Mutations in a nanobody against the RNA-binding protein KhpA

The target is the RNA-binding protein KhpA from the Terrabacteria group.

Target sequence: MKELIEYLVKELVSQPEAVTVTHEKSHQGDVYEIHVAPPDAGKVIGRGGKVANSLRTLVKAAVSKTHGRASVEIVTD

Starting nanobody, with residues numbered sequentially along the chain: EVQLLESGGGLVQPGGSLRLSCAASGRGLDIYEMGWFRQAPGKGREFVATIYWSDGSTYYGDSVKGRFTISRDNSKNTAYLQMNSLRAEDTAVYYCAAIIIGRLPGGREKYSQYWGQGTQVTVSS

Predicted structure:
Amino acid sequence: MKELIEYLVKELVSQPEAVTVTHEKSHQGDVYEIHVAPPDAGKVIGRGGKVANSLRTLVKAAVSKTHGRASVEIVTD
Amino acid sequence: EVQLLESGGGLVQPGGSLRLSCAASGRGLDIYEMGWFRQAPGKGREFVATIYWSDGSTYYGDSVKGRFTISRDNSKNTAYLQMNSLRAEDTAVYYCAAIIIGRLPGGREKYSQYWGQGTQVTVSS
């Protein structure tokens, strides 16, 4: 999952070399953090959060069979 | 903790108007953008409108452009959606959405999306 997100995000941004995706499993569920260069935050969010929402939907579909919860956060370093 | 408090929905005749409000509550909020999505029965969520907090830029979905206007009040952390010339196909639950910037250690920033509870809008004669 994180490799797929990383691939998709690299296609959206101006600095693909700065893209990393981390995945943490906690008692609250799966958290995917998408790290991008600061100027690229808006490209990953999209207007109204449409892109971020699509990414969250993809992640939630992947974990639905395990009764898992998932979240997607965008972080700039 | 960020909460989005929505109001302003209801029942209205075709051609009528409604104004939705969405107020963000929480400590030290740094709003990136606020807007609305809507969901009609049996359909997915559709983007309606958004406003960016830094410069007030607005964007609209094709089905509502020219009829809906989004605005904001920075001092109240509130967005407004003025819906004019309402049609039966505008009937949906309208969900406020906000992107909030959080500060992390080391000068990092986290962009998180929050959703309101949804407000029913019904356009019927």

All structures and effects below are computed: each effect is read from the interface score of a structure prediction model, and none has been confirmed by experiment.

1. The starting design serves as the first reference. What happens in a mutant with glutamine in place of Glu33, in CDR1, and lysine in place of Glu109, in CDR3? Prediction: The modelled interface improves plainly, and the mutant becomes the new reference. Glu33 hydrogen-bonds to the backbone of the target's Gly48 and rests against that glycine; Gln33 hydrogen-bonds to the backbone of both Gly46 and Gly48. Residue 109 keeps its backbone-to-backbone pairing with the target's Thr76. Elsewhere, the binder's Phe47 loses its contact with Gly48, and Ser112 loses a hydrogen bond to the target's Glu73. One likely factor is charge, since Lys109 replaces an acid in a region where the target shows Glu73 and Asp77. The two mutations arrive together, so neither can claim the gain.

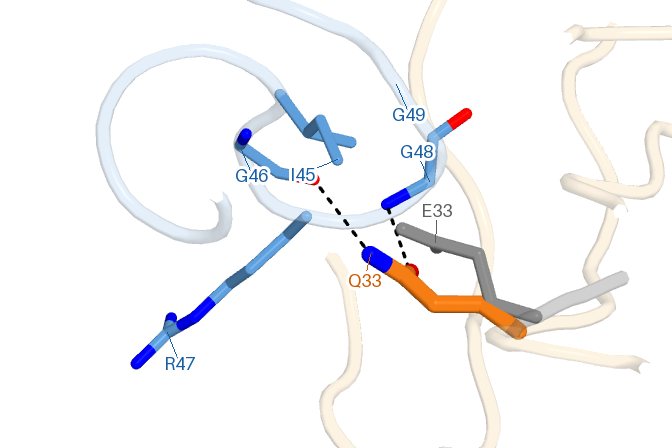
Close-up of glutamine in place of Glu33, with the old side chain gray, the new one orange and the target's Ile45, Gly46, Arg47, Gly48 and Gly49 blue. Dashes in these pictures mark polar contacts in a single prediction; the text follows the consensus of the predictions, so the two can differ.

2. What does the reference do with arginine in place of Thr50, in CDR2, and methionine in place of Lys109? Prediction: This pair is strongly harmful, and the reference stays as it is. In the reference, Thr50 lies against the target's Arg47, while Lys109 pairs through its backbone with Thr76. The model finds no reliable placement for the mutant, so its new contacts cannot be read. A plausible reason is charge repulsion, because Arg50 would bring a second positive charge up to Arg47.

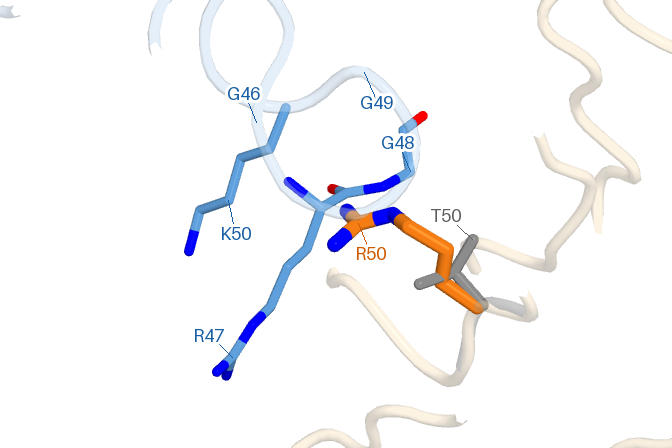
Close-up of arginine in place of Thr50, laid onto the earlier design's pose, with the target's Gly46, Arg47, Gly48, Gly49 and Lys50.

3. How does a mutant fare with glutamate in place of Gln33, which restores the starting residue, and glutamate in place of Gln113, in CDR3? Prediction: By the score it is far inferior to the reference, which is kept. Gln33 hydrogen-bonds to the backbone of the target's Gly46 and Gly48, and Gln113 hydrogen-bonds to the backbone of Gly48 and to Arg56. Neither glutamate can be placed with confidence. The known contacts do not explain so large a drop: Glu33 is workable in the starting design, and an acid at 113 might even be expected to suit Arg56.

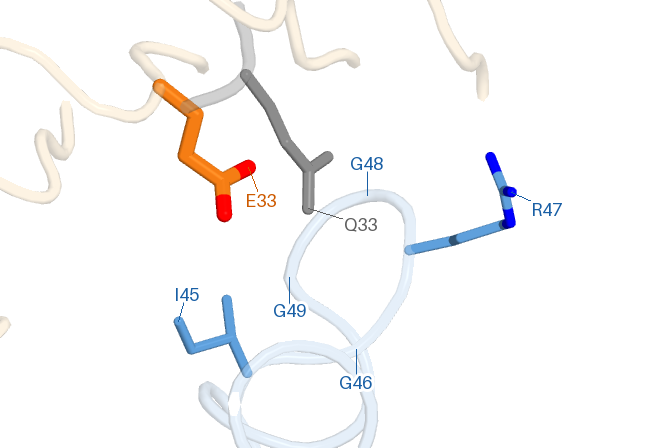
Close-up of glutamate in place of Gln33, with the target's Ile45, Gly46, Arg47, Gly48 and Gly49.

4. What follows from tyrosine in place of Lys109 and phenylalanine in place of Lys110, its neighbor in CDR3? Prediction: The modelled interface deteriorates sharply, so neither mutation is carried forward. Before the change, Lys109 pairs with Thr76 backbone to backbone, and the side chain of Lys110 lies along the target's Glu73. Afterward the model offers no trustworthy arrangement. The mutant gives up two positive charges close to acidic target residues, which probably costs it favorable attraction.

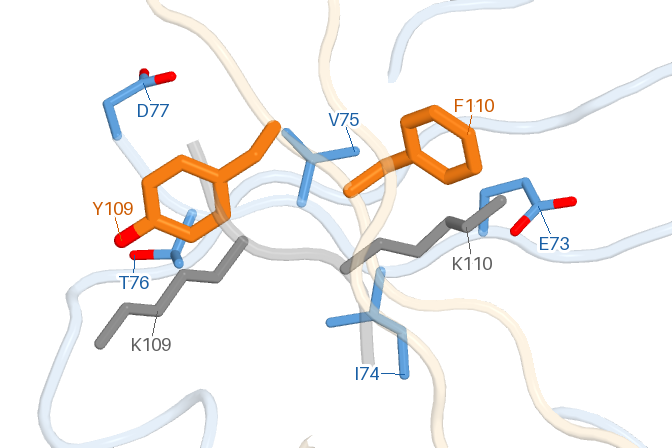
Close-up of phenylalanine in place of Lys110 and tyrosine in place of Lys109, with the target's Glu73, Ile74, Val75, Thr76 and Asp77.

5. What is the effect of alanine in place of Tyr32, in CDR1, together with tyrosine in place of Arg108, in CDR3? Prediction: The combination is expected to be very harmful, and the reference is unchanged. Tyr32 covers the target's Ile45 with its ring, and Arg108 rests on Val75 and Asp77 at another part of the site. With both replaced, the binder's position becomes uncertain. Alanine is far smaller than tyrosine and probably leaves much of Ile45 uncovered, though the share owed to each mutation is unknown.

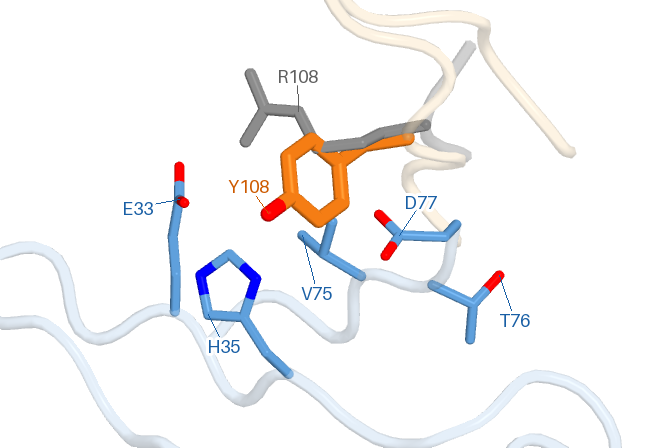
Close-up of tyrosine in place of Arg108, laid onto the earlier design's pose, with the target's Glu33, His35, Val75, Thr76 and Asp77.

6. What changes with threonine in place of Tyr52, in CDR2, and tryptophan in place of Tyr111, in CDR3? Prediction: The score falls a long way, leaving the reference in place. Tyr52 makes only slight contact with the target's Gly46 and Arg47. Tyr111 does much more: its side chain sits against Ala41, Ile45 and Ile74, and its backbone pairs with that of Ile74. No dependable pose is available for the mutant. Tryptophan is aromatic too, but bulkier, so a tight fit around residue 111 may be part of the problem.

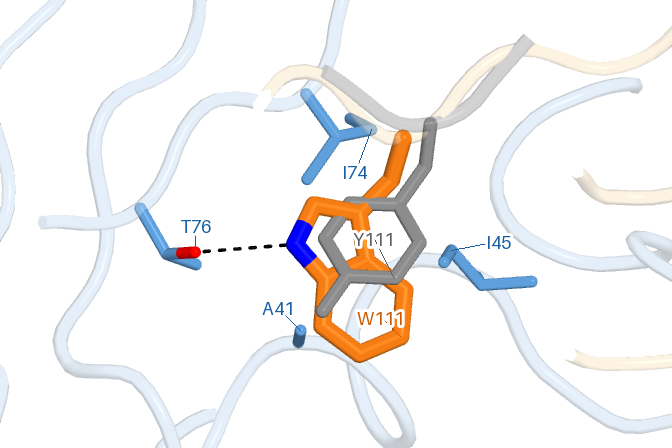
Close-up of tryptophan in place of Tyr111, with the target's Ala41, Ile45, Ile74 and Thr76.

7. Can the reference take phenylalanine in place of Tyr52 and leucine in place of Ile99, in CDR3? Prediction: Not by this model, which rates the mutant far inferior; both mutations are dropped. Tyr52 touches Gly46 and Arg47 of the target lightly, and Ile99 has similarly light contact with Ile45, Gly48 and Gly49. The new side chains cannot be located reliably. Both exchanges are conservative, one removing a hydroxyl and the other only rearranging a greasy side chain, and the modest contacts at stake do not account for the size of the loss.

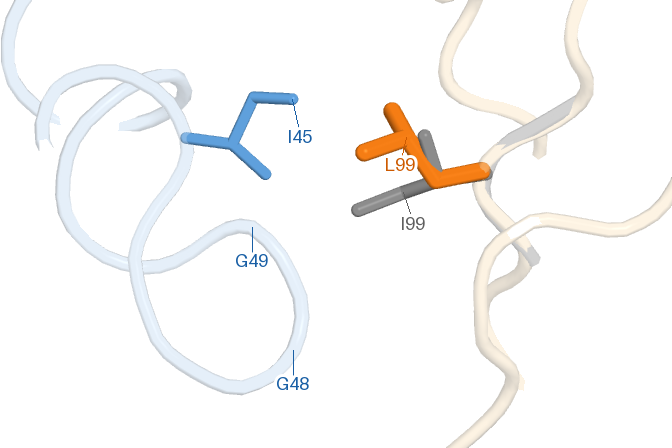
Close-up of leucine in place of Ile99, laid onto the earlier design's pose, with the target's Ile45, Gly48 and Gly49.

8. How does the interface respond to tryptophan in place of Tyr59, in CDR2, and asparagine in place of Tyr111? Prediction: It deteriorates severely in the model, and the reference stands. Tyr59 lies against the target's Arg47, while Tyr111 covers Ala41, Ile45 and Ile74 and pairs with the Ile74 backbone. The mutant's contacts are unresolved. Asparagine is smaller and more polar than tyrosine, so it is probably a poor cover for the two isoleucines, but the tryptophan at 59 may also contribute.

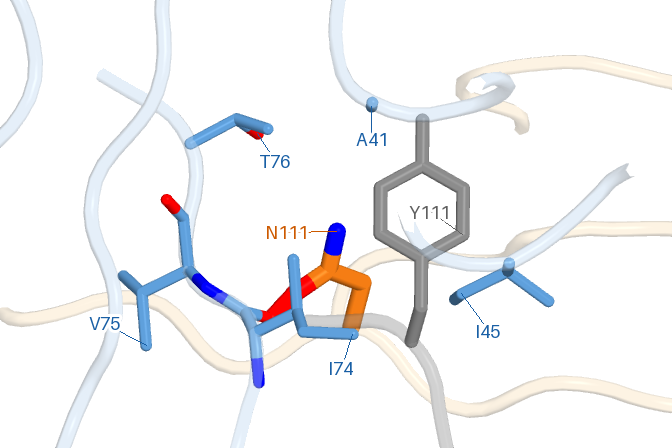
Close-up of asparagine in place of Tyr111, with the target's Ala41, Ile45, Ile74, Val75 and Thr76.

9. What becomes of a mutant with lysine in place of Arg108 and asparagine in place of Gln113? Prediction: It is much inferior by the score and is not adopted. Arg108 rests on the target's Val75 and Asp77; Gln113 hydrogen-bonds to the Gly48 backbone and to Arg56. What replaces these contacts is unclear, as the model does not settle the mutant's position. Lysine retains the positive charge, whereas asparagine carries the same amide on a shorter side chain, which may not reach the same partners.

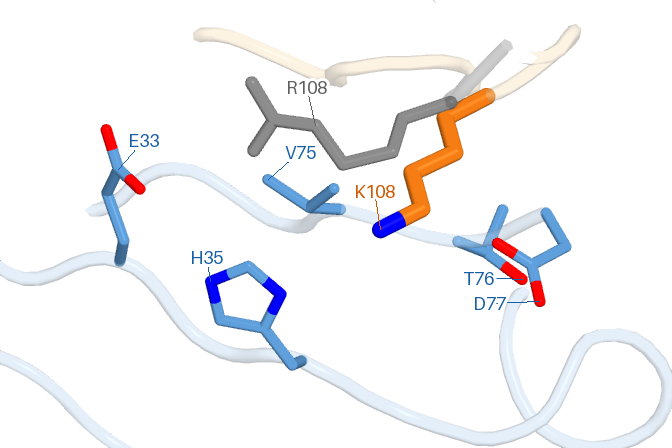
Close-up of lysine in place of Arg108, with the target's Glu33, His35, Val75, Thr76 and Asp77.

10. What do alanine in place of Gly102 and isoleucine in place of Leu104, both in CDR3, do to the reference? Prediction: They are helpful as a pair, a plain improvement, and both are carried into a new reference. Residue 102 has no steady contact with the target before or after. Leu104 lies against the target's Val75, and Ile104 touches it only lightly. Elsewhere, Ser112 regains its hydrogen bond to Glu73. That bond may help, but the contacts explain the gain only in part, and they do not show which mutation matters more.

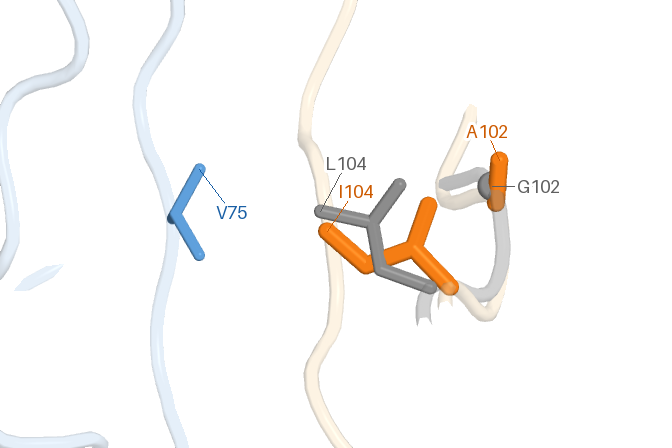
Close-up of isoleucine in place of Leu104 and alanine in place of Gly102, with the target's Val75.

11. What results from arginine in place of Asp30, in CDR1, and threonine in place of Ile99? Prediction: The modelled interface again improves plainly, and this mutant becomes the reference. Position 30 has no steady target contact with either residue. At position 99, the isoleucine's light touches on Ile45, Gly48 and Gly49 give way to firmer contact between Thr99 and Ile45. The binder's Gln33 now also rests against Gly48, and its Phe37 against the target's Lys50. The smaller threonine may let neighboring side chains come closer, although Arg30 changes at the same time and its share is unknown.

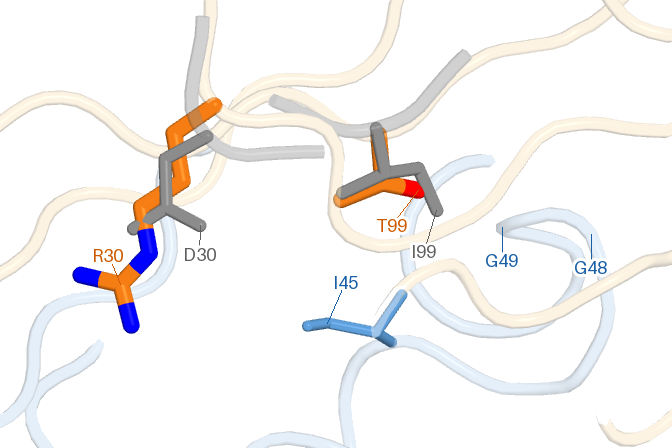
Close-up of threonine in place of Ile99 and arginine in place of Asp30, with the target's Ile45, Gly48 and Gly49.

12. What happens with leucine in place of Thr50 and glycine in place of Tyr111? Prediction: This mutant is greatly inferior, and the reference is retained. Thr50 contacts the target's Arg47, and Tyr111 contacts Ala41, Ile45 and Ile74 besides its backbone pairing with Ile74. No confident arrangement replaces them. Glycine has no side chain with which to cover that greasy patch, a likely cause of much of the loss, though leucine at 50 cannot be cleared.

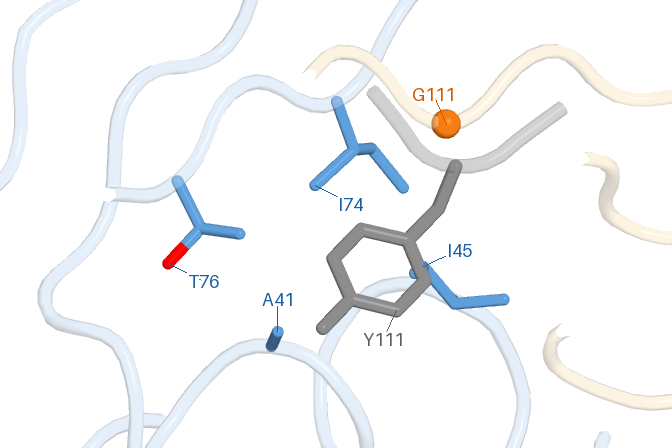
Close-up of glycine in place of Tyr111, with the target's Ala41, Ile45, Ile74 and Thr76.

13. How does the reference respond to aspartate in place of Tyr52 and threonine in place of Ser112, in CDR3? Prediction: The pair is sharply harmful and goes no further. Tyr52's light contact with Gly46 and Arg47 disappears, and Asp52 gains no steady contact in return. Ser112 hydrogen-bonds to the target's Glu73; Thr112 does not, even though it also has a hydroxyl. The extra bulk of threonine may be what disturbs this spot.

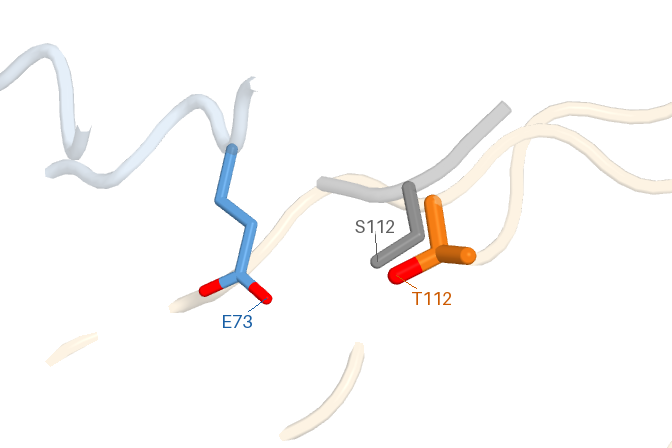
Close-up of threonine in place of Ser112, with the target's Glu73.

14. What is predicted for glutamate in place of Ser112 alongside asparagine in place of Gln113? Prediction: A large deterioration, with the reference unchanged. Ser112 hydrogen-bonds to Glu73 of the target, and in this reference Gln113 hydrogen-bonds to the backbone of Gly48. The mutant cannot be placed securely. Glu112 would set one negative charge near another, so repulsion from Glu73 is a reasonable suspect, with the shorter Asn113 as a possible second.

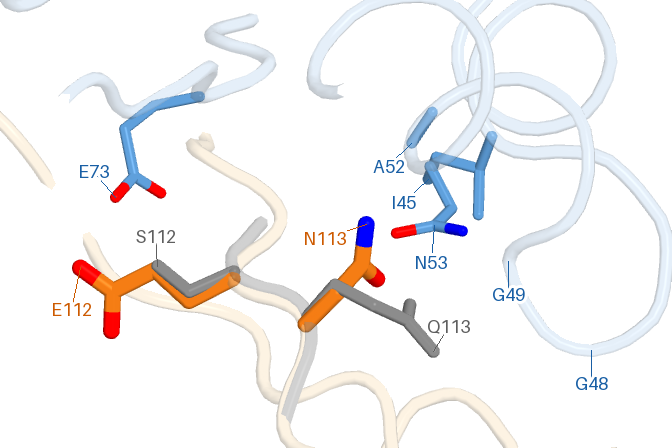
Close-up of asparagine in place of Gln113 and glutamate in place of Ser112, laid onto the earlier design's pose, with the target's Ile45, Gly48, Gly49, Ala52, Asn53 and Glu73.

15. And with tyrosine in place of Ser112 and histidine in place of Gln113? Prediction: The mutant scores far below the reference, which remains. The contacts at risk are the hydrogen bonds from Ser112 to Glu73 and from Gln113 to the Gly48 backbone, and the model gives no reliable view of what follows them. Tyrosine is much larger than serine, so crowding at 112 is a likely contributor.

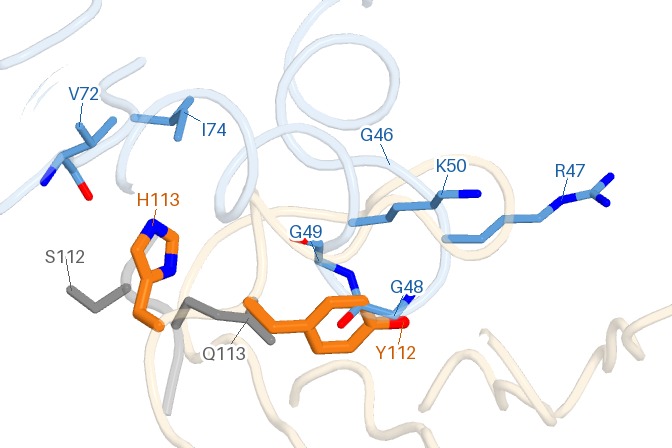
Close-up of histidine in place of Gln113 and tyrosine in place of Ser112, laid onto the earlier design's pose, with the target's Gly46, Arg47, Gly48, Gly49, Lys50, Val72 and Ile74.

16. What do phenylalanine in place of Tyr59 and proline in place of Ile104 bring? Prediction: The interface is plainly inferior by the score, and both mutations are left out. Phe59 still lies against the target's Arg47, as Tyr59 does, but Pro104 loses the light touch on Val75. Other contacts shift: Lys110 forms a salt bridge with the target's Glu33 but leaves Glu73, Gln113 moves onto Ala52 and loses its hydrogen bond to the Gly48 backbone, and Arg108 leaves Thr76. The new contacts apparently do not make up for those lost.

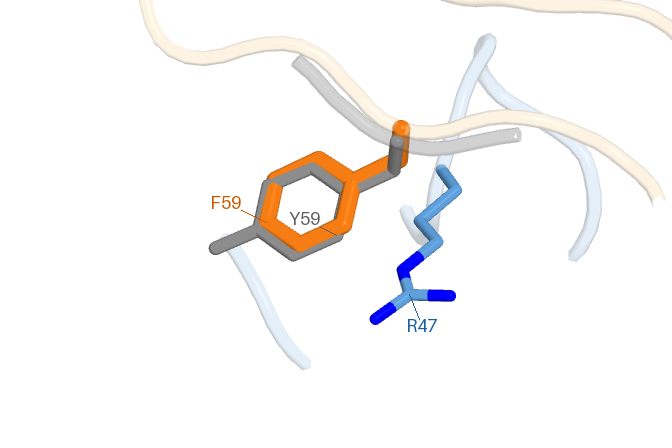
Close-up of phenylalanine in place of Tyr59, with the target's Arg47.

17. What does a mutant gain or lose with aspartate in place of both Tyr59 and Thr99? Prediction: It loses heavily by the score, so the reference is kept. Asp59 stays against the target's Arg47 and adds a salt bridge to it, and the backbone of the binder's Tyr60 gains a hydrogen bond to the same arginine. At position 99, firm contact with Ile45 weakens to light touches on Ile45, Gly48 and Gly49. A charged side chain suits greasy Ile45 poorly, which may outweigh the gains at Arg47.

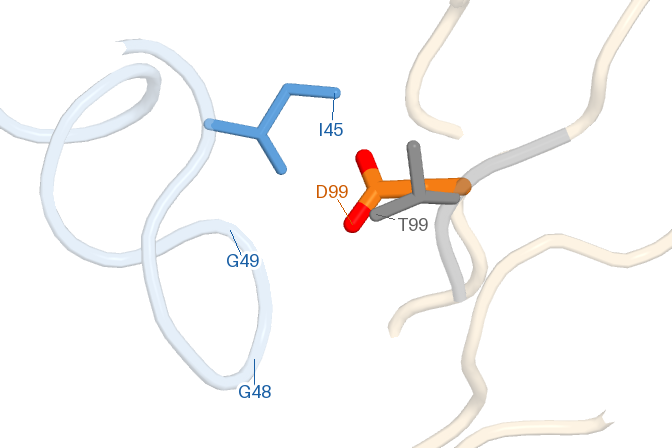
Close-up of aspartate in place of Thr99, with the target's Ile45, Gly48 and Gly49.

Which design is best overall? Prediction: It is the reference set by the mutant with Arg30 and Thr99, which also carries Gln33, Ala102, Ile104 and Lys109. By the score it is far superior to the starting design.

Final sequence: EVQLLESGGGLVQPGGSLRLSCAASGRGLRIYQMGWFRQAPGKGREFVATIYWSDGSTYYGDSVKGRFTISRDNSKNTAYLQMNSLRAEDTAVYYCAATIIARIPGGRKKYSQYWGQGTQVTVSS

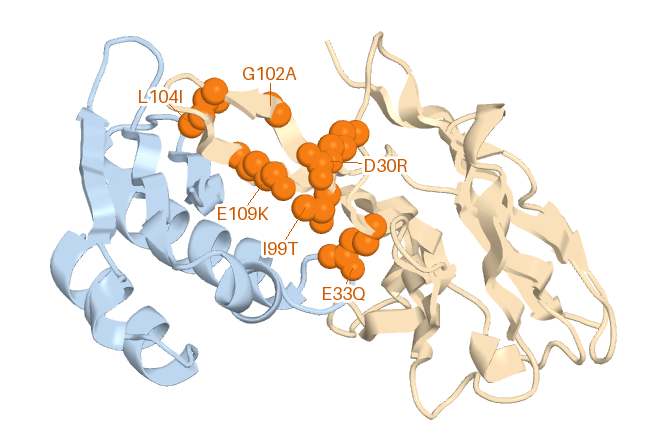
The whole final complex, with the target pale blue, the binder pale orange and the side chains that differ from the start shown as orange spheres.

What does this target want from a binder? Prediction: The model favors an aromatic anchor, positive charge beside the target's acids, and compact polar residues near its glycine loop. Every mutant carries two mutations, so these lessons are tentative.

Tyr111 is the clearest anchor, covering Ala41, Ile45 and Ile74; tryptophan, asparagine and glycine all appear in failing mutants. Tyr32 adds aromatic cover on Ile45. Thr99 also meets Ile45, where leucine and aspartate do poorly.

Near Glu73 and Asp77, the predictions favor Arg108, Lys109 and Lys110, with backbone pairing to Thr76 and Ile74 holding the strand edge. Uncharged replacements at 109 and 110 are best avoided. Position 112 seems to want small serine, not threonine, glutamate or tyrosine, yet its bond to Glu73 is not essential, since an early improvement occurs without it.

Along the glycine loop, Gln33 and Gln113 offer hydrogen bonds to the backbone. Glutamate, asparagine and histidine at 113 all accompany large losses. Around Arg47, Thr50 and Tyr59 are the safer choices: arginine or leucine at 50, and tryptophan or aspartate at 59, come with steep declines, while phenylalanine at 59 keeps its contact in a milder one. Even a new salt bridge to Arg47 does not rescue a mutant that is weakened elsewhere.